User: The target is an HTH merR-type domain-containing protein from Candidatus Blackburnbacteria, possibly just one domain: MAPRTRTALKIDELPDLLTVREVAEVLRVSPLTIKRWGKRGKLPAIRINSRGDRRYKKEAVLYLLGIQPKDEL

The starting nanobody is: QVQLQESGGGLVQPGGSLRLSCAASGRTSGIAVASWFRQAPGKEREFVAVANDDIDLLFYADSVQGRFTVSRDDAKNTVYLQMNSLKPEDTAVYYCAIRLEYSGTPSKPYWGQGTQVTVSS

A model of the two together, with the target as the first chain:
Amino acid sequence: MAPRTRTALKIDELPDLLTVREVAEVLRVSPLTIKRWGKRGKLPAIRINSRGDRRYKKEAVLYLLGIQPKDEL
Amino acid sequence: QVQLQESGGGLVQPGGSLRLSCAASGRTSGIAVASWFRQAPGKEREFVAVANDDIDLLFYADSVQGRFTVSRDDAKNTVYLQMNSLKPEDTAVYYCAIRLEYSGTPSKPYWGQGTQVTVSS
Repeated sequence: MAPRTRTALKIDELPDLLTVREVAEVLRVSPLTIKRWGKRGKLPAIRINSRGDRRYKKEAVLYLLGIQPKDEL
Repeated sequence: QVQLQESGGGLVQPGGSLRLSCAASGRTSGIAVASWFRQAPGKEREFVAVANDDIDLLFYADSVQGRFTVSRDDAKNTVYLQMNSLKPEDTAVYYCAIRLEYSGTPSKPYWGQGTQVTVSS
């Protein structure tokens, strides 16, 4: 059995802020890919402490998927 | 200005296939992000698939994974949704949405008017 036990992806149920691991699991890409996107300015990150831990806004992740910002009609 | 024309919908039996097209015309030099959504009667619009060429991301909703494929023909400025092994629950109006550029700053996509897909025996 190869279960997908970490995340049941529902786009409307994402947390407001995601870790690198959570984004990687949602999008099914490596964490290195997530960081590379950040380096290229394609997925902005929020640094939350002096250690440089990153968080990603739900809206930015949804934007990767082509989903409109939620304040659009 | 960009206009989108969706086509390829129709009535099909369960197990059948359809290919939806979304042709972009106007001032477009290419498509950076192409997404497909669908809305069944009485339900909220739901995400189906995306091809974000700027970051090389192809992603599909779980309900269509393995059955649907997004592709594009850049010479024709056209995006396709190939739908195989269709089920009655795939019945919906399908919409394409296109962005001509992708950056870290959200922008407004262009939307098609929708094309009806009906899967019924």

Where does it sit?

Model: Its CDR2 and framework cover the target's helical Leu27, Trp37, Leu64 and Leu65 and nearby loops, while CDR3 lies around target Tyr63. Numbering is sequential along each chain, not by an antibody scheme. All structures and binding effects here are computed, not measured.

User: What do p.Arg99Leu and p.Tyr102Leu do in the nanobody's CDR3?

Model: They bring a large predicted loss. Arg99 originally rests against target Tyr63 and Gly66, while Tyr102 hydrogen-bonds to target Lys42's backbone and touches Tyr63 and Leu64. The mutant has no reliable placement, so the start remains the working design.

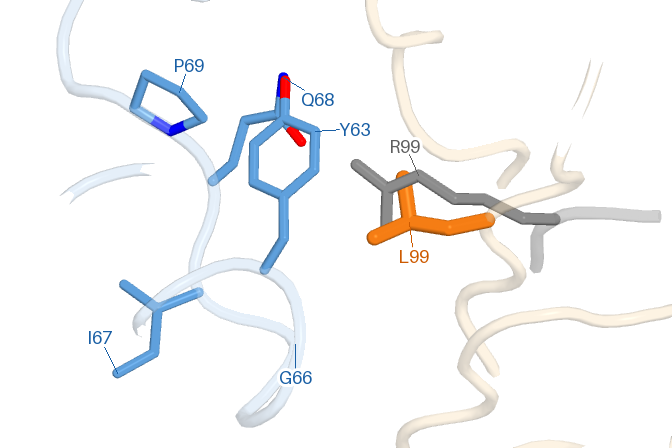
Edit p.Arg99Leu near target Tyr63 and Gly66, with the old side chain gray, the new orange and target residues blue. Each close-up shows one of several predicted models, with close polar atoms joined by dashes; the description keeps to bonds found in a majority of the models.

User: And p.Ile55Val in CDR2 with p.Pro106Arg in CDR3?

Model: The predicted loss is large, with no dependable pose. Ile55 lies against target Trp37, Lys42 and Leu64, and Pro106 against Tyr63. The shorter valine may underfill its hydrophobic site, though either edit could be responsible.

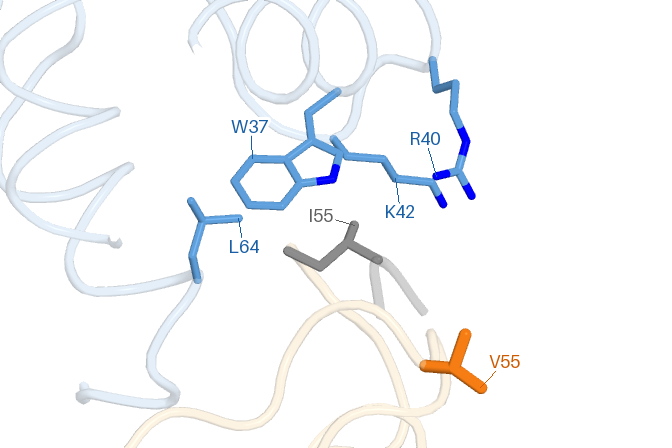
Edit p.Ile55Val, overlaid on the earlier pose, near target Trp37, Lys42 and Leu64.

User: What about p.Asp54Tyr in CDR2 and p.Ser103Gln in CDR3?

Model: That is a predicted loss, and the pose moves. Tyr54 contacts target Lys42 and Leu64 but gives up Asp54's salt bridge to Lys42 and backbone hydrogen bond to Arg40, plausibly the main cost. Ser103 only grazes the target, and Gln103 makes no lasting contact.

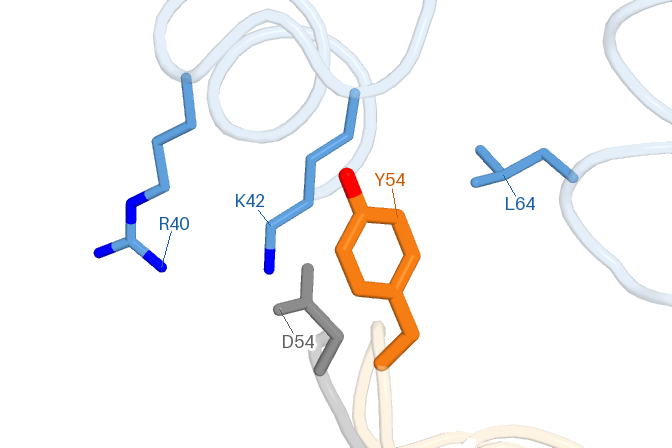
Edit p.Asp54Tyr beside target Arg40, Lys42 and Leu64.

User: Suppose p.Tyr102Leu comes with p.Arg99Ser?

Model: Predicted binding is about unchanged, and the working design stays. Neither new residue keeps a steady hold on the target, so the original contacts around its Tyr63 and Lys42 seem dispensable. Comparing the two Leu102 mutants points to Leu99 as the earlier problem.

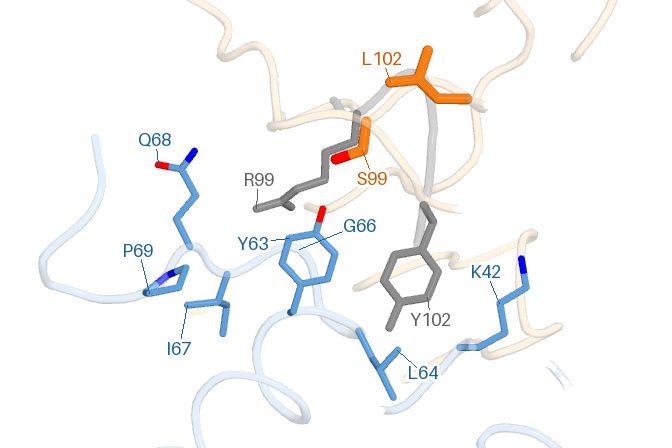
Edits p.Arg99Ser and p.Tyr102Leu near target Lys42, Tyr63 and Gly66.

User: How do p.Val50Trp in CDR2 and p.Gly104Gln in CDR3 fare?

Model: A large predicted loss follows, leaving the pose uncertain. Val50 touches target Leu65, where tryptophan may be too bulky. Gly104 shares a backbone hydrogen bond with target Gly41, which a side chain could disturb.

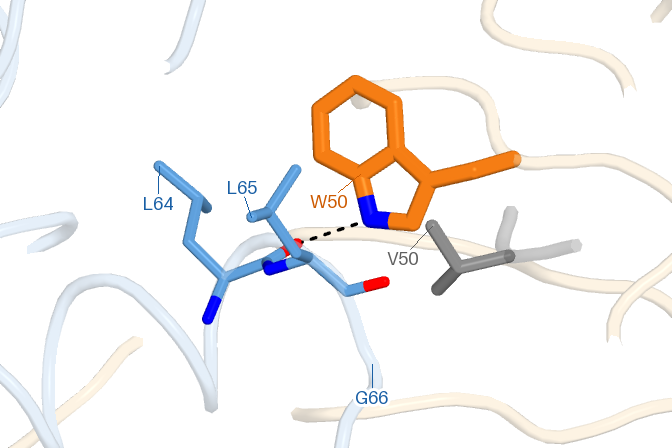
Edit p.Val50Trp near target Leu64, Leu65 and Gly66.

User: And p.Leu57Trp in CDR2 with p.Ser107Phe in CDR3?

Model: This mutant takes a large predicted loss and has no convincing placement. Leu57 meets target Trp37, and Ser107 hydrogen-bonds to Tyr63. Either aromatic replacement could crowd the interface, and phenylalanine lacks serine's hydroxyl.

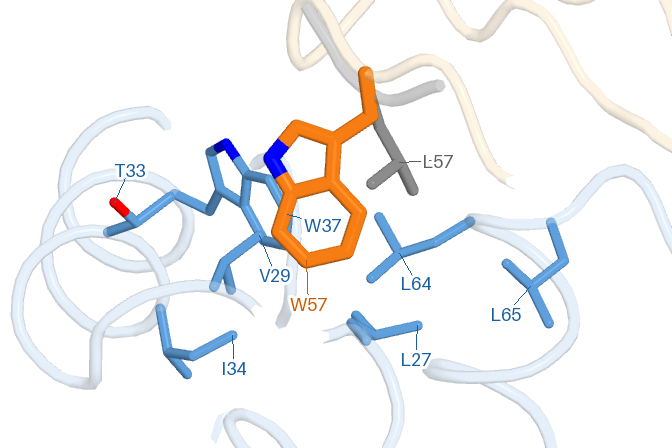
Edit p.Leu57Trp, overlaid on the earlier pose, near target Leu27, Val29 and Trp37.

User: What of p.Leu57Val and p.Phe59Met, both in CDR2?

Model: Again the predicted loss is large, without a reliable pose. Valine may fall short of target Trp37, while flexible methionine may poorly replace the Phe59 ring against target Leu27, Arg28 and Leu65.

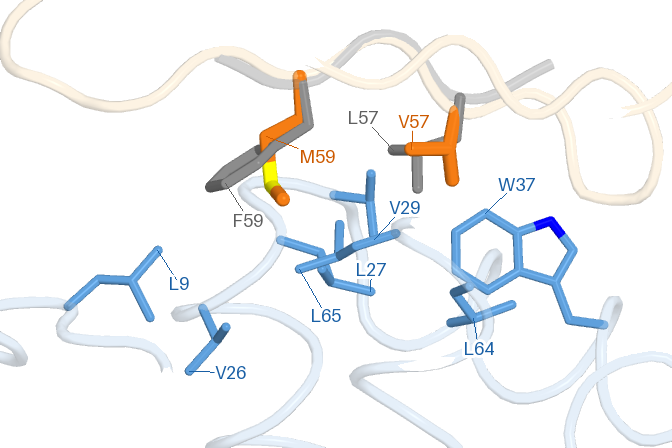
Edits p.Leu57Val and p.Phe59Met, overlaid on the earlier pose, near target Leu27, Trp37 and Leu65.

User: Does pairing p.Phe59Val with p.Arg99Leu change things?

Model: It gives a large predicted loss and no trustworthy pose. Valine offers less surface to target Leu27 and Leu65, but Leu99, replacing the arginine beside Tyr63, is already suspect, so the cause is ambiguous.

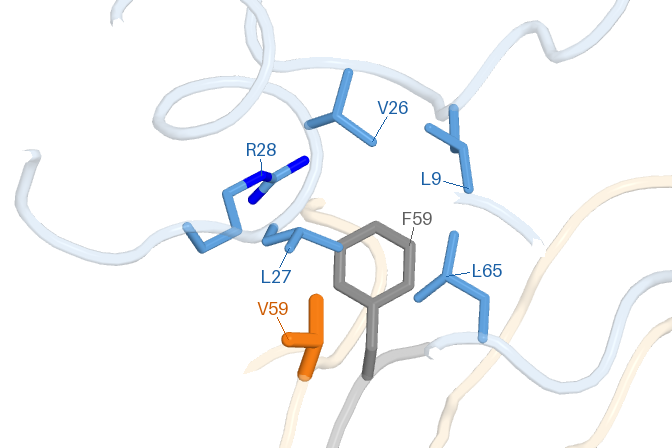
Edit p.Phe59Val near target Leu27, Arg28 and Leu65.

User: How about p.Pro106Trp and p.Lys108Asn in CDR3?

Model: Neither gain nor loss is predicted. Trp106 keeps proline's contact with target Tyr63 and adds Leu64, but Asn108 drops lysine's contact with target Glu72, and the nanobody's Tyr102 leaves Tyr63. These may cancel out, and the edits are not kept.

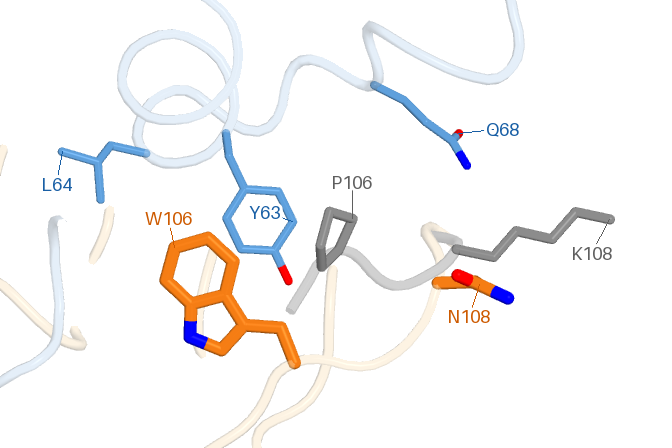
Edits p.Pro106Trp and p.Lys108Asn near target Tyr63, Leu64 and Gln68, with the old binder overlaid on the new pose.

User: And p.Ile55Glu with p.Phe59Tyr in CDR2?

Model: The result is a predicted loss, with a shifted pose. Tyr59 retains phenylalanine's contacts and adds target Ile11 and Val26, but Glu55 lets go of Trp37, Lys42 and Leu64. A charge probably suits that largely hydrophobic spot poorly, despite new salt bridges from nanobody Asp54 and Asp56 to target Arg40 and Arg36.

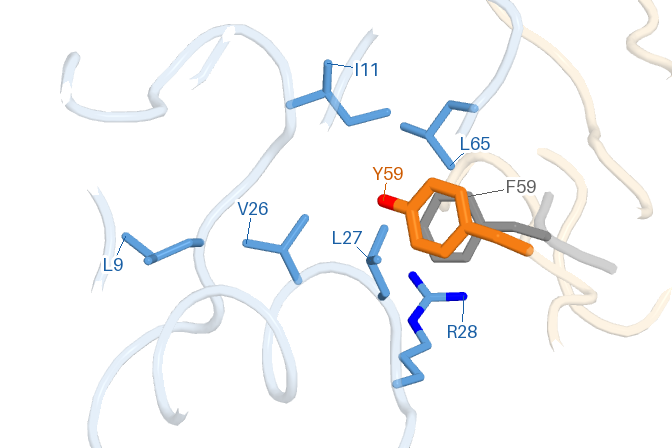
Edit p.Phe59Tyr near target Ile11, Val26, Leu27 and Leu65.

User: What happens when p.Val50Trp joins p.Pro106Trp?

Model: The models show a large predicted loss and no settled pose. Trp106, near target Tyr63, is tolerated in another pairing, so crowding by Trp50, where valine meets target Leu65, is the likelier cause.

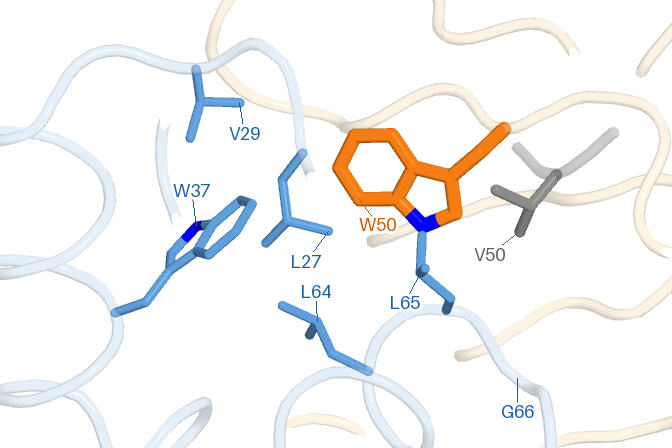
Edit p.Val50Trp near target Trp37, Leu64 and Leu65.

User: What about p.Asn52Ser and p.Leu57Asp in CDR2?

Model: Together they incur a large predicted loss, with placement unresolved. Serine may not reach the target Leu64 backbone that Asn52 hydrogen-bonds to, and aspartate puts a charge where leucine covers target Trp37.

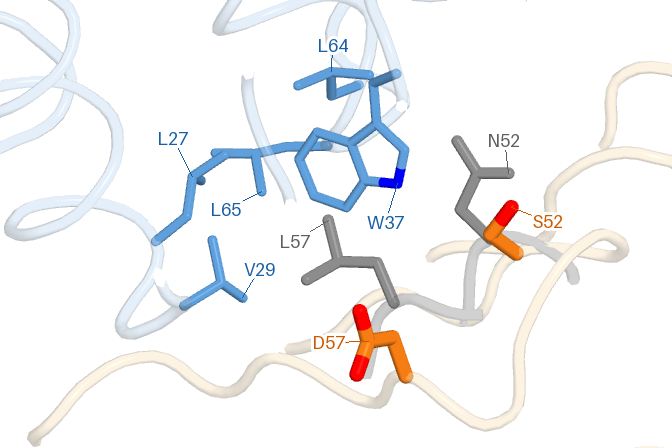
Edits p.Asn52Ser and p.Leu57Asp, overlaid on the earlier pose, near target Trp37 and Leu64.

User: And p.Ser35Met in CDR1 with p.Ile55Tyr in CDR2?

Model: A large loss is predicted, and no clear pose emerges. Methionine cannot reproduce Ser35's hydrogen bond to target Leu65's backbone, and tyrosine may overfill isoleucine's space between target Trp37 and Leu64.

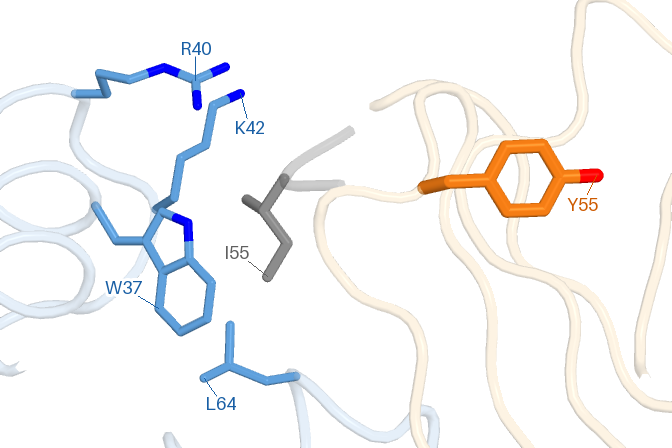
Edit p.Ile55Tyr, overlaid on the earlier pose, near target Trp37, Lys42 and Leu64.

User: What do p.Pro106Arg and p.Pro109Asn do in CDR3?

Model: They yield a predicted gain and become the working design. Where Pro109 rests on target Gln68, Asn109 hydrogen-bonds to target Gly66's backbone. That may outweigh nanobody residues 106 and 102 leaving Tyr63 and Ser35 losing its hydrogen bond, though neither edit is isolated. Arg106 being tolerated here also casts suspicion on the earlier Val55.

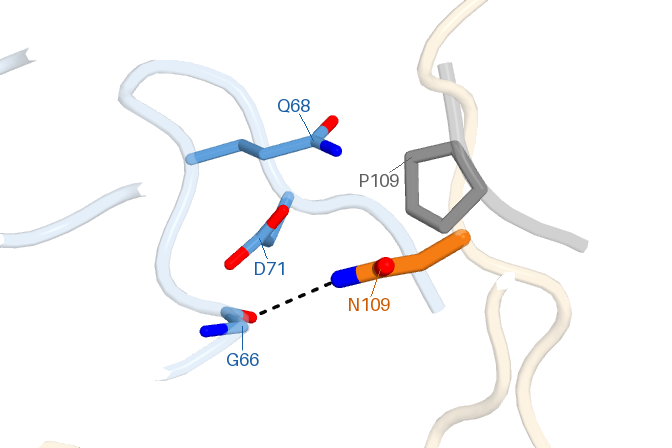
Edit p.Pro109Asn near target Gly66, Gln68 and Asp71.

User: On that design, what about p.Thr105Gly and p.Ser107Gln in CDR3?

Model: Predicted binding stays level, so neither carries forward. Thr105 now lacks steady contact, and glycine merely brushes target Tyr63. Gln107 hydrogen-bonds to Tyr63 through its backbone, while serine's packing there and backbone bond to target Gln68 disappear at little apparent cost.

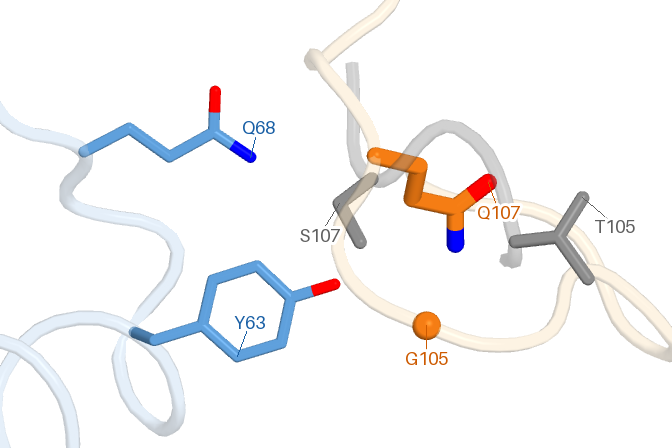
Edits p.Thr105Gly and p.Ser107Gln near target Tyr63 and Gln68.

User: And p.Ser107Gln with p.Lys108Pro?

Model: This predicted gain updates the working design. Gln107's backbone hydrogen-bonds to target Tyr63 and Gln68, nanobody Arg106 settles against Tyr63, and Asn109 adds a hydrogen bond to target Asp71. Pro108, like lysine, only skims Gln68, so it may help by stiffening the loop, though it is not tested alone.

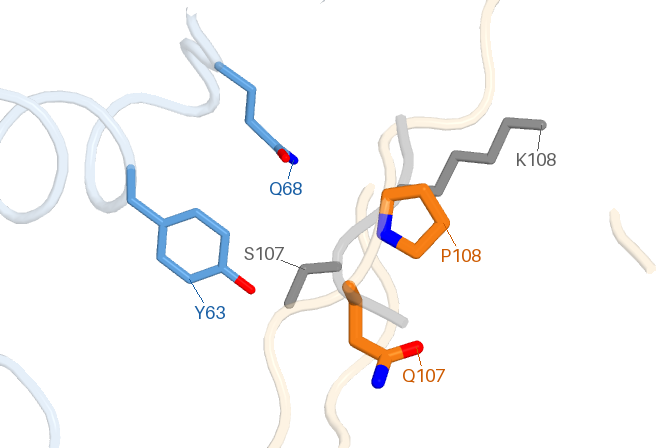
Edits p.Ser107Gln and p.Lys108Pro near target Tyr63 and Gln68.

User: How do p.Asp54Ile and p.Phe59Pro in CDR2 fare?

Model: They cause a large predicted loss, with no credible pose, and are dropped. Isoleucine cannot form Asp54's salt bridge to target Lys42, and proline removes the ring covering target Ile11, Val26, Leu27, Arg28 and Leu65 while possibly distorting the backbone.

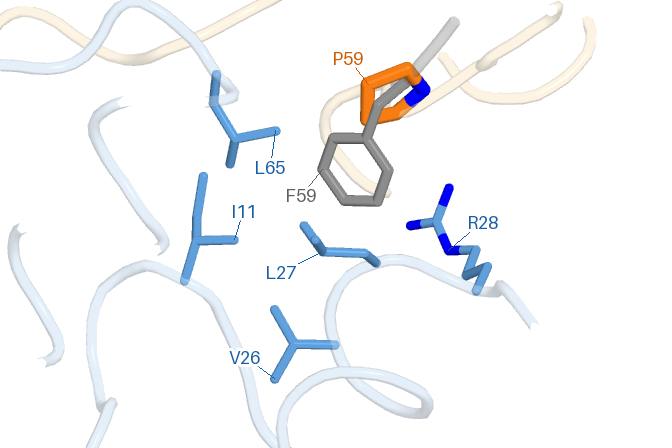
Edit p.Phe59Pro, overlaid on the earlier pose, near target Ile11, Leu27 and Leu65.

User: Which design is best overall?

Model: The one carrying p.Pro106Arg, p.Ser107Gln, p.Lys108Pro and p.Pro109Asn, a large predicted gain over the start, with a moderately confident interface: QVQLQESGGGLVQPGGSLRLSCAASGRTSGIAVASWFRQAPGKEREFVAVANDDIDLLFYADSVQGRFTVSRDDAKNTVYLQMNSLKPEDTAVYYCAIRLEYSGTRQPNYWGQGTQVTVSS

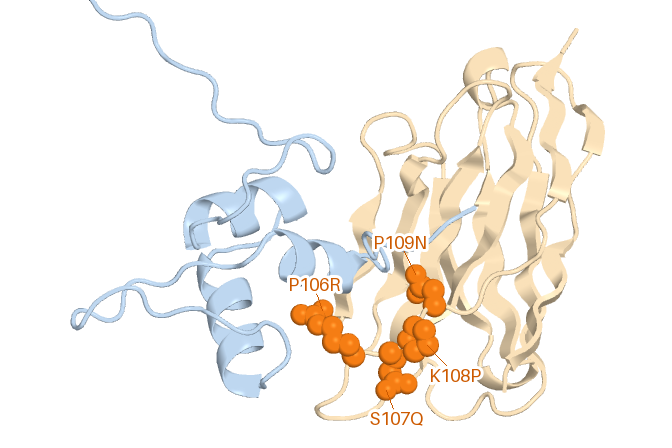
The final complex, with the target pale blue, the binder pale orange and the changed side chains as orange spheres.

User: So what does this target want?

Model: The predictions favor closely fitted hydrophobic side chains over its Leu27, Trp37, Leu64, Leu65 and Ile67: the nanobody's Val50, Ile55, Leu57 and an aromatic ring at 59, supported by framework Phe37 and Phe47. They favor keeping Asp54 opposite target Lys42 and Asn52 against target Leu64's backbone.

CDR3 is more adaptable. There they favor Gln107, Pro108 and Asn109 alongside Arg106, with hydrogen bonds to target Tyr63, Gly66, Gln68 and Asp71. They disfavor tryptophan at nanobody position 50, leucine at 99, and resizing or charging 55 and 57. Since every edit comes paired, these preferences remain inferences.